# Editing a nanobody against a Rosistilla BON domain

The target is a BON domain-containing protein from Rosistilla, possibly just one domain of it. The site is a largely helical surface bordered by loops.

Target sequence: MRTDIPGTLEVPMRRDLAASPTIDNAYALLASSPHFRYGHHGLTIREDADGSLEIDGRVMSYFLKQAVQEAIRPLGVTIVNRVNVA

Starting nanobody: QVQLVESGGGLVQAGGSLRLSCAASGLTVSDLPMGWFRQAPGKEREFVAAILWGDITNYADSVKGRFTISRDNSKNTQYLQMNSLKPEDTAVYYCAAGDSKGARTGIVFAYWGQGTQVTVSS

Backbone model:
């Protein structure tokens, strides 16, 4: 069965084609924090339709969960902090 | 081929000022997160300053009010103006640049310069 539309089924929906500087800035701010200097592999960030950022993932303490939100605060956007504490 | 070349380091007395430059080639400084990190002997590399999309700036608490990051897109160069220098600012300073792919793979600052030494004497 051929139902493919070129580029639609084989290309992941990526926000980088549309340029999402808010998400890129958020990751850069996390990388600026001493709590996350070696990566944020356990954290993912997506932008909602209203421009807010939703953050998911897992950290080791409630202090680190707050540190995520504090690192991104300079963006001045609404943050939905869904990070779990392990 | 991406290259980041730092300059402007040196010896300075406490209370003095230095301006670091980072000339970029193979990337455009206005399109990517740009930053400065530093490493003192025996210590881990630490964040100093970043300039992001929309010219949003962020500073380590230890340098707020004394250091200013900026960029000149016409020269493809970023700068770190360092004022009121203290002996504890002594370190090798590294220019860093983002990669358009790196933000979502967990490594935001993918490109690094060789470093420039800043030494602040009392």
């Amino acid at each position: 069965m051929r139902t493919d539309i070129p580029g639609t089924l084989e290309v992941p929906m990526r926000r980088d084609l549309a340029a999402s500087p808010t998400i890129d800035n958020a990751y850069a701010l996390l990388a600026s924090s001493p709590h996350f200097r070696y990566g944020h592999h356990g954290l993912t960030i997506r932008e909602d339709a209203d421009g807010s950022l939703e953050i998911d993932g897992r950290v080791m303490s409630y202090f680190l969960k707050q540190a995520v939100q504090e690192a991104i605060r300079p963006l001045g956007v609404t943050i939905v902090n869904r990070v779990n504490v392990a | 081929q991406v290259q980041l070349v730092e300059s402007g380091g040196g010896l300075v007395q406490a209370g003095g000022s230095l301006r670091l430059s980072c000339a970029a080639s193979g990337l455009t400084v206005s399109d990517l997160p740009m930053g400065w990190f530093r490493q003192a002997p025996g210590k881990e590399r630490e964040f100093v300053a970043a300039i992001l999309w929309g010219d949003i700036t962020n500073y380590a608490d230890s340098v707020k009010g004394r250091f200013t990051i900026s960029r000149d897109n016409s020269k493809n160069t970023q700068y770190l103006q360092m004022n009121s220098l203290k002996p504890e600012d002594t370190a090798v300073y590294y220019c860093a640049a983002g990669d358009s792919k790196g933000a979502r793979t967990g490594i935001v600052f993918a490109y690094w310069g060789q470093g420039t030494q800043v030494t602040v004497s009392s």

Numbering is sequential along each chain rather than by an antibody scheme. All structures here are computed, as is every verdict on whether an edit strengthens, weakens or maintains binding.

Initially, the binder's CDR2 loop covers target Pro21, Asn25, Ala28 and Leu29. Its CDR3 loop reaches target Asp24, Tyr27, Ala31 and His40, and its framework meets target Ser32 and Arg37. Each mutant is made from, and compared with, the running best.

## Leu52Tyr and Thr105Lys

Q: What do a CDR2 aromatic and a CDR3 lysine do?

A: Predicted binding is about unchanged, so the start remains the running best. Tyr52 gives up leucine's contact with target Asn25 but hydrogen-bonds to target Ser32, while position 105 stays peripheral. The binder moves and loses CDR3 contacts with target Tyr27 and Ala31, perhaps offsetting the new bond.

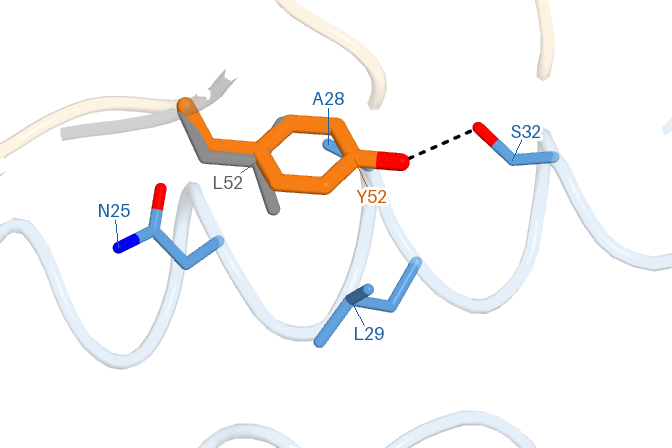
Leu52Tyr beside target Asn25, Ala28, Leu29 and Ser32, with the old side chain gray, the new one orange and target residues blue. In every panel, a dashed line is a polar contact in that particular model; some don't hold up in repeat predictions, and the text doesn't count them.

## Arg104Tyr and Thr105Asn

Q: How does this pair of CDR3 edits fare?

A: It is predicted to diminish binding and is dropped. Tyrosine cannot reproduce Arg104's salt bridge with target Asp24, a plausible cost, but the mutant has no reliable modelled placement to confirm it.

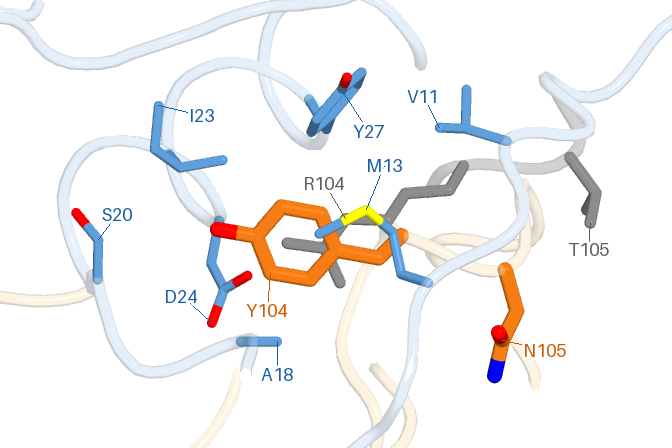
Arg104Tyr and Thr105Asn, with target residues including Ile23, Asp24 and Tyr27.

## Val108Ile and Phe109Leu

Q: What happens when two hydrophobic side chains change shape?

A: The calculation disfavors the pair, and the start stays. Val108 lay against target Tyr27, Ala28 and Ala31, and Phe109 against Ala31. Shape may matter on this patch, though the mutant's position is too uncertain to show how.

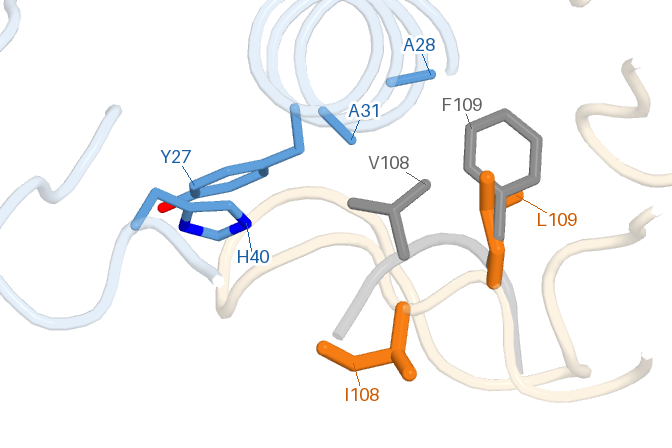
Val108Ile and Phe109Leu, overlaid on the earlier pose, near target Tyr27, Ala28, Ala31 and His40.

## Ser100Ala and Phe109Tyr

Q: What if CDR3 loses one hydroxyl and gains another?

A: The result is a predicted gain and a new running best. Position 100 has no consistent target contact before or after. Tyr109 only grazes target Ala28, Ala31 and Ser32, where phenylalanine rested on Ala31, so the contacts do not explain the gain.

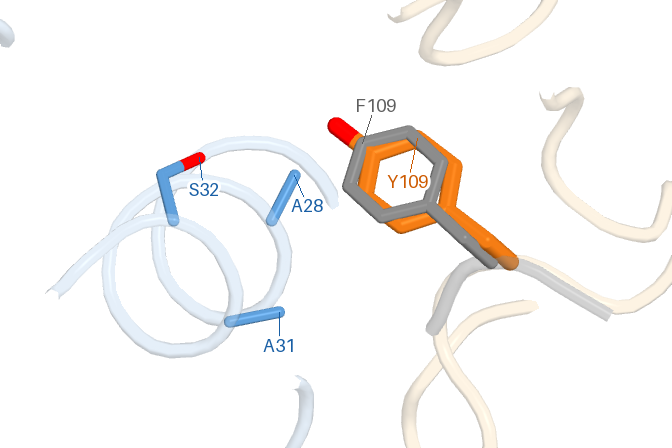
Phe109Tyr near target Ala28, Ala31 and Ser32.

## Ile56Thr and Ala103Met

Q: How do a polar residue at 56 and a longer one at 103 compare?

A: They are expected to hurt, and neither is kept. Thr56 loses isoleucine's hydrophobic contact with target Leu75. The binder shifts, and Met103 meets target Asp24, giving up alanine's contact with target Tyr27 and backbone hydrogen bond to target His40. Either edit could be responsible.

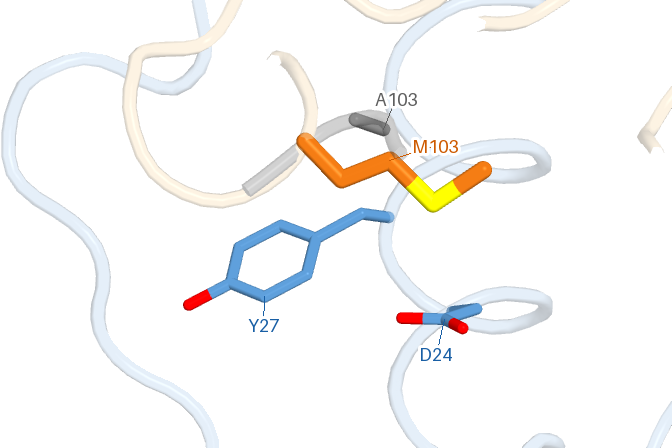
Ala103Met with target Asp24 and Tyr27.

## Gly98Leu

Q: What does adding a side chain at 98 do?

A: This single edit is predicted to boost binding and joins the running best. Glycine made no lasting contact, whereas leucine reaches target Asp24 and Ala28, probably filling empty space against the helix. Binder Val108 loses Ala28, but Pro33 gains Asp24. Binder Asn58 also gains a hydrogen bond to target Ser32, and Gly106 a backbone-to-backbone bond with target His40.

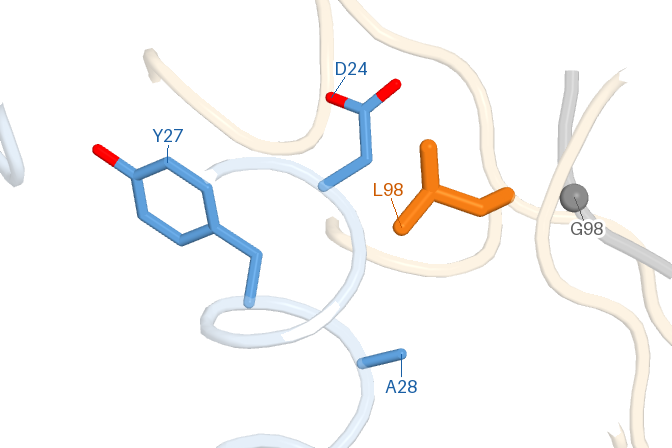
Gly98Leu beside target Asp24, Tyr27 and Ala28.

## Leu52Tyr, Arg104Gln and Val108Ile

Q: How do these edits across two loops combine?

A: They give a large predicted loss and are discarded. Gln104 still touches target Tyr27 but lacks the charge for a salt bridge with target Asp24. Ile108 leaves target Tyr27 and Ala31 as the binder moves. Tyr52 again bonds to target Ser32, while binder Asn58 loses that bond. The damage may have several sources.

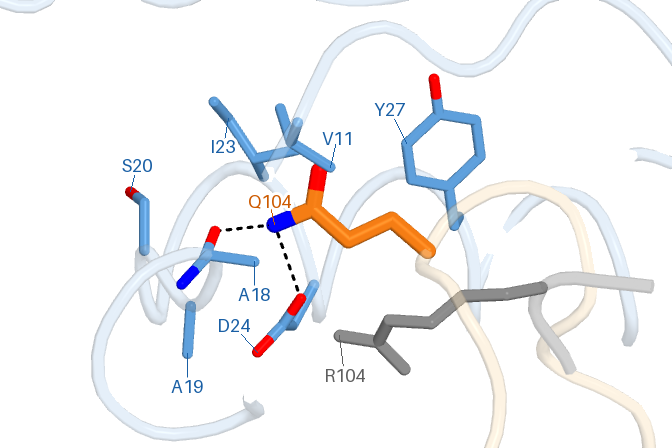
Arg104Gln, with the old binder overlaid on the new pose, near target residues including Ile23, Asp24 and Tyr27.

## Asn58Leu, Ile107Val and Tyr109Arg

Q: What follows from leucine at 58 alongside two CDR3 edits?

A: The calculation finds little difference, so the running best stands. In a shifted pose, Leu58 trades asparagine's contacts with target Leu29 and Ser32 for hydrophobic Pro74 and Leu75. Val107 remains marginal, Arg109 only brushes target Ala31, and binder Arg45 loses its backbone bond to target Arg37. Gains and losses seem to cancel.

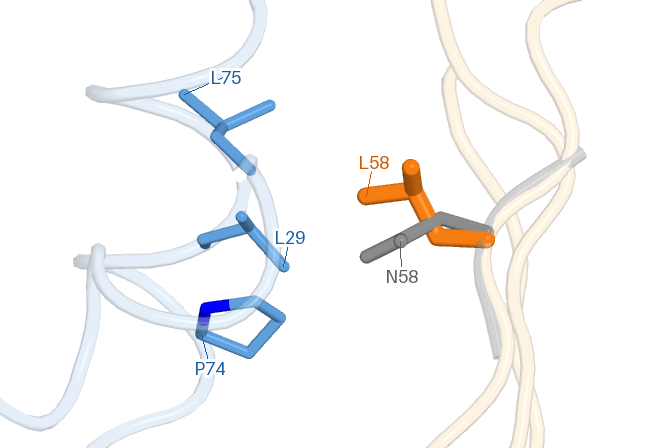
Asn58Leu, with the old binder overlaid on the new pose, near target Leu29, Pro74 and Leu75.

## Leu98His, Arg104Met and Gly106Val

Q: What is the effect of these three CDR3 edits?

A: The mutant is expected to be a weaker binder and is set aside. His98 keeps target Asp24 but loses Ala28. Met104 and Val106 leave target Asp24, Tyr27 and His40, instead forming backbone bonds with target Met13 and Val11, respectively. This relocation toward the target's N-terminus apparently fails to compensate.

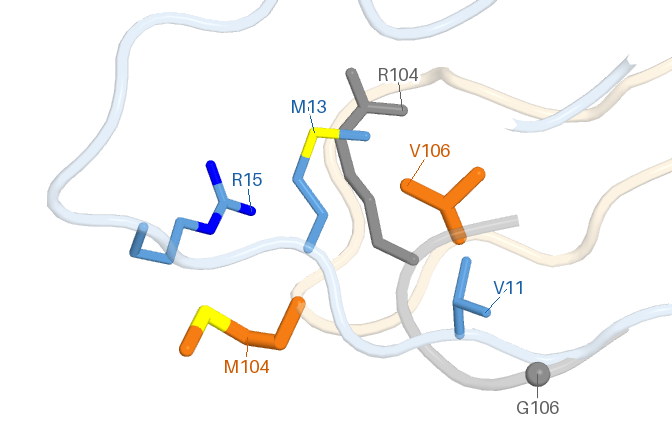
Arg104Met and Gly106Val, with the old binder overlaid on the new pose, near target Val11, Met13 and Arg15.

## Leu52Phe

Q: How does phenylalanine at 52 fare on its own?

A: It is disfavored by the calculation, so leucine stays. The ring keeps target Leu29 and exchanges Asn25 for Ala28. As the binder moves, its Pro33 loses target Asp24 and Ala28, and its Trp53 loses target Pro21. The ring may displace its neighbors without offering the hydrogen bond that tyrosine did.

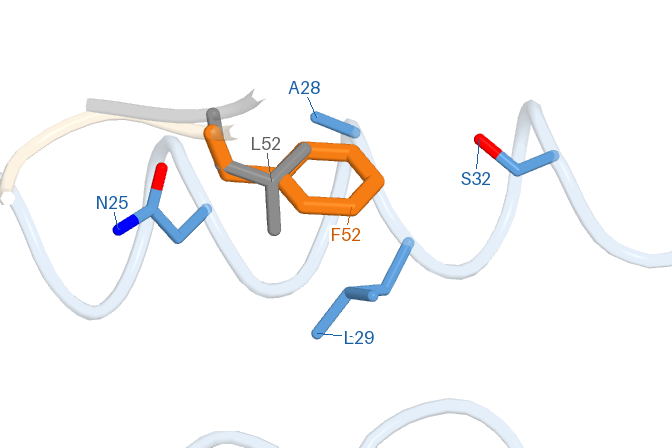
Leu52Phe with target Asn25, Ala28, Leu29 and Ser32.

## Leu52His, Ala103Leu and Arg104Leu

Q: What about histidine in CDR2 with two leucines in CDR3?

A: These edits are predicted to diminish binding sharply and are not kept. The replaced residues contacted target Asp24, Asn25, Tyr27, Leu29 and His40, so much of the interface is altered at once. No dependable pose emerges to single out a cause.

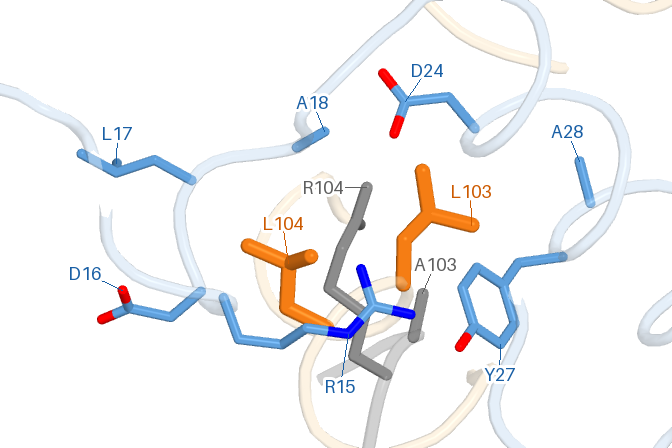
Ala103Leu and Arg104Leu, with target residues including Asp24, Tyr27 and Ala28.

## Trp53Arg and Ile56Leu

Q: What does a positive charge in CDR2 do, alongside a leucine?

A: The pair is expected to help and is carried forward. Arg53 preserves tryptophan's contact with target Pro21 and backbone bond to target Asn25, and adds a salt bridge with target Asp24. Leu56 only skims target Asn25 and Leu75. Charge pairing is the likelier explanation, though neither edit is tested alone.

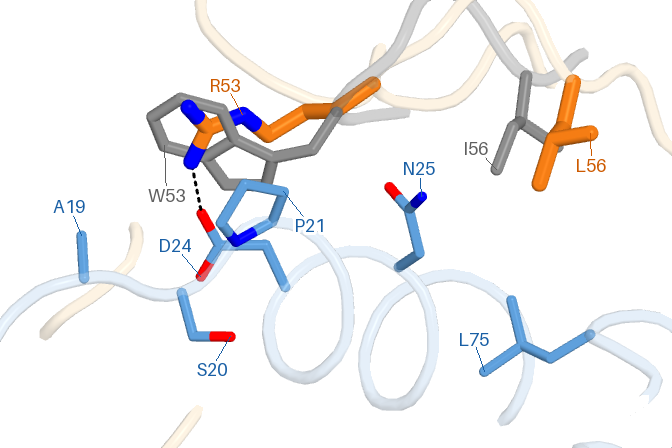
Trp53Arg and Ile56Leu, with target residues including Pro21, Asp24, Asn25 and Leu75.

## Leu56Lys and Gly106Ser

Q: How are two polar replacements received?

A: They bring a predicted loss, leaving the running best in place. Lys56 sits loosely by hydrophobic target Pro74 and Leu75. The binder shifts, its residues 103 and 106 lose their backbone bonds to target His40, and its Arg104 loses the bridge to target Asp24. Glycine may permit a loop shape that serine resists.

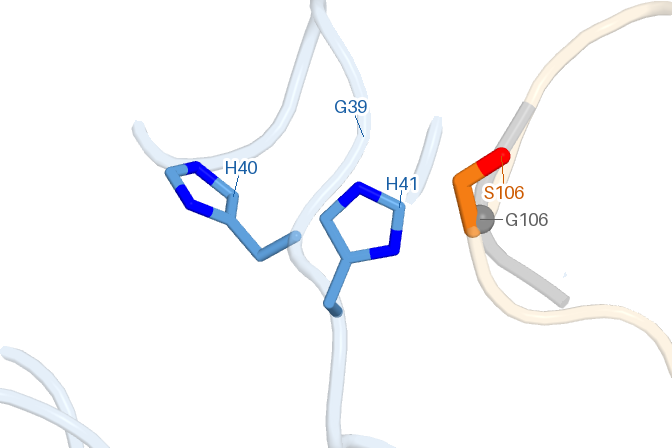
Gly106Ser near target Gly39, His40 and His41.

## Asn58Tyr and Arg104Ile

Q: What comes of an aromatic at 58 and a branched residue at 104?

A: A weaker binder is expected, and both edits are dropped. Tyr58 keeps target Leu29 and reaches Pro74, but lacks the bond to Ser32. Ile104 leaves target Asp24 and Tyr27, and both CDR3 backbone bonds to target His40 disappear in the altered pose. The loop seems to have lost its footing.

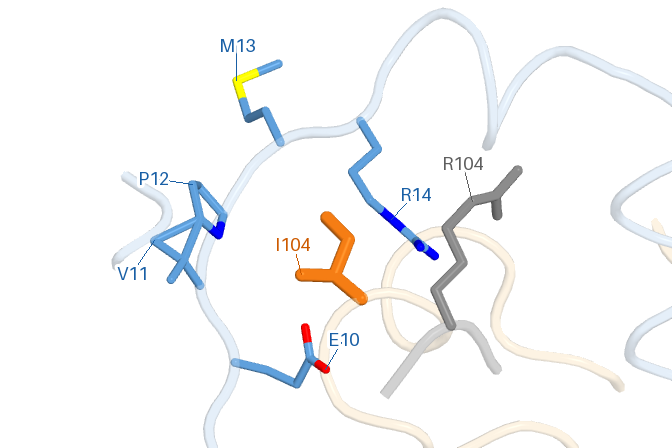
Arg104Ile, with the old binder overlaid on the new pose, near target Glu10 through Arg14.

## Ala103Ser and Tyr109Val

Q: What do serine at 103 and a smaller residue at 109 do?

A: They are expected to hurt, so the running best is retained. Ser103 loses the backbone bond to target His40 and only grazes Tyr27, while Val109 no longer holds target Ala31. The binder moves, and its Leu98 and Arg104 lose target Asp24. Loosening CDR3 at two points probably contributes.

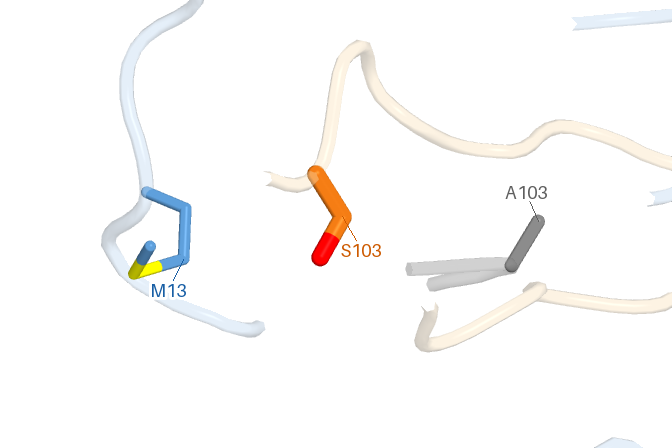
Ala103Ser, with the old binder overlaid on the new pose, near target Met13.

## Asp31Asn, Asn58His and Val108Gly

Q: How does one edit in each CDR play out?

A: The calculation favors this mutant, which becomes the running best. Binder position 31 has no regular target contact either way. His58 keeps target Leu29 but loses the hydrogen bond to target Ser32, which binder Tyr109 now supplies. Gly108 gives up valine's packing against target Tyr27 and Ala31, and binder Arg104 loses its salt bridge. Glycine might let CDR3 settle differently, but the contacts do not clearly explain the gain.

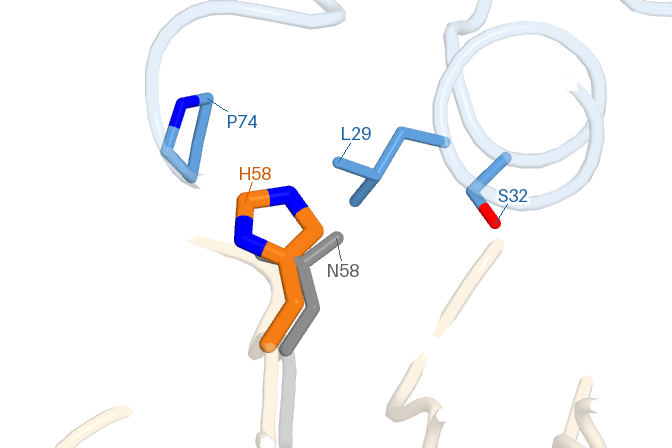
Asn58His with target Leu29, Ser32 and Pro74.

## Lys101Arg, Gly102Lys and Ile107Gly

Q: What is the effect of editing CDR3 residues that lack steady target contacts?

A: Binding is predicted to stay about level, and the edits are not adopted. Arg101 and Lys102 remain unengaged, and Gly107 only brushes target His40. Binder Gly106 still hydrogen-bonds to His40, now backbone to backbone. These positions appear tolerant.

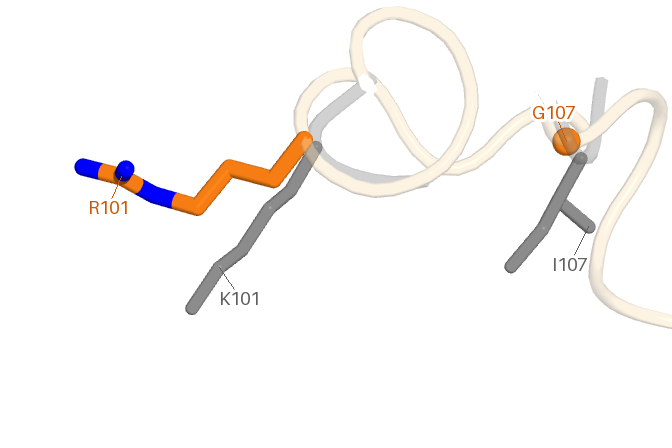
Ile107Gly and Lys101Arg, with no target residue close enough to draw.

## What the predictions favor

The overall best carries Asp31Asn, Trp53Arg, Ile56Leu, Asn58His, Gly98Leu, Ser100Ala, Val108Gly and Phe109Tyr. It is expected to be a much stronger binder than the start, and its modelled interface is confident.

Final sequence: QVQLVESGGGLVQAGGSLRLSCAASGLTVSNLPMGWFRQAPGKEREFVAAILRGDLTHYADSVKGRFTISRDNSKNTQYLQMNSLKPEDTAVYYCAALDAKGARTGIGYAYWGQGTQVTVSS

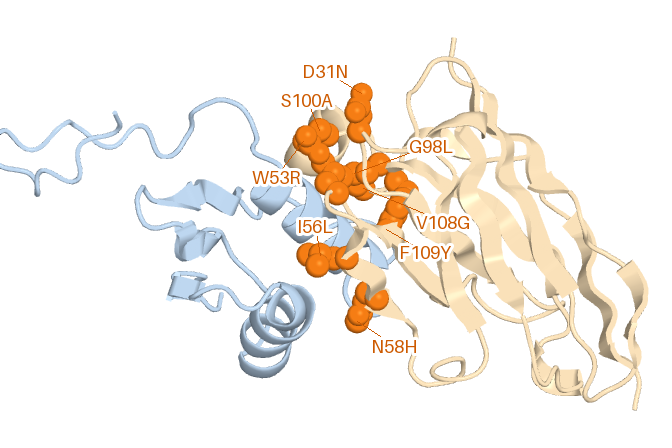
The final complex, with the target pale blue, the binder pale orange and side chains that differ from the start as orange spheres.

The predictions favor close coverage of the target helix from Pro21 to Ser32. Binder Leu98, the only gain traced to a single edit, supplies hydrophobic bulk against target Asp24, Tyr27 and Ala28, alongside binder Pro33. Leucine at 52 suits target Asn25 and Leu29, while position 58 accepts histidine beside Leu29. Arginine at 53 pairs with target Asp24, and tyrosine at 109 offers a ring for target Ala31 and a hydrogen bond for Ser32.

At the neighboring target loop, the predictions favor small binder residues, Ala103 and Gly106, whose backbones bond to His40. The unedited framework holds target Arg37 through Glu44 and Arg45, and target Ser32 through Phe47.

They argue against phenylalanine at 52 and, less conclusively, against enlarging 103 or 106. Arginine is also worth keeping at 104, against target Tyr27. Every mutant replacing it brings a predicted loss, although each carries other edits and the final design does without its salt bridge.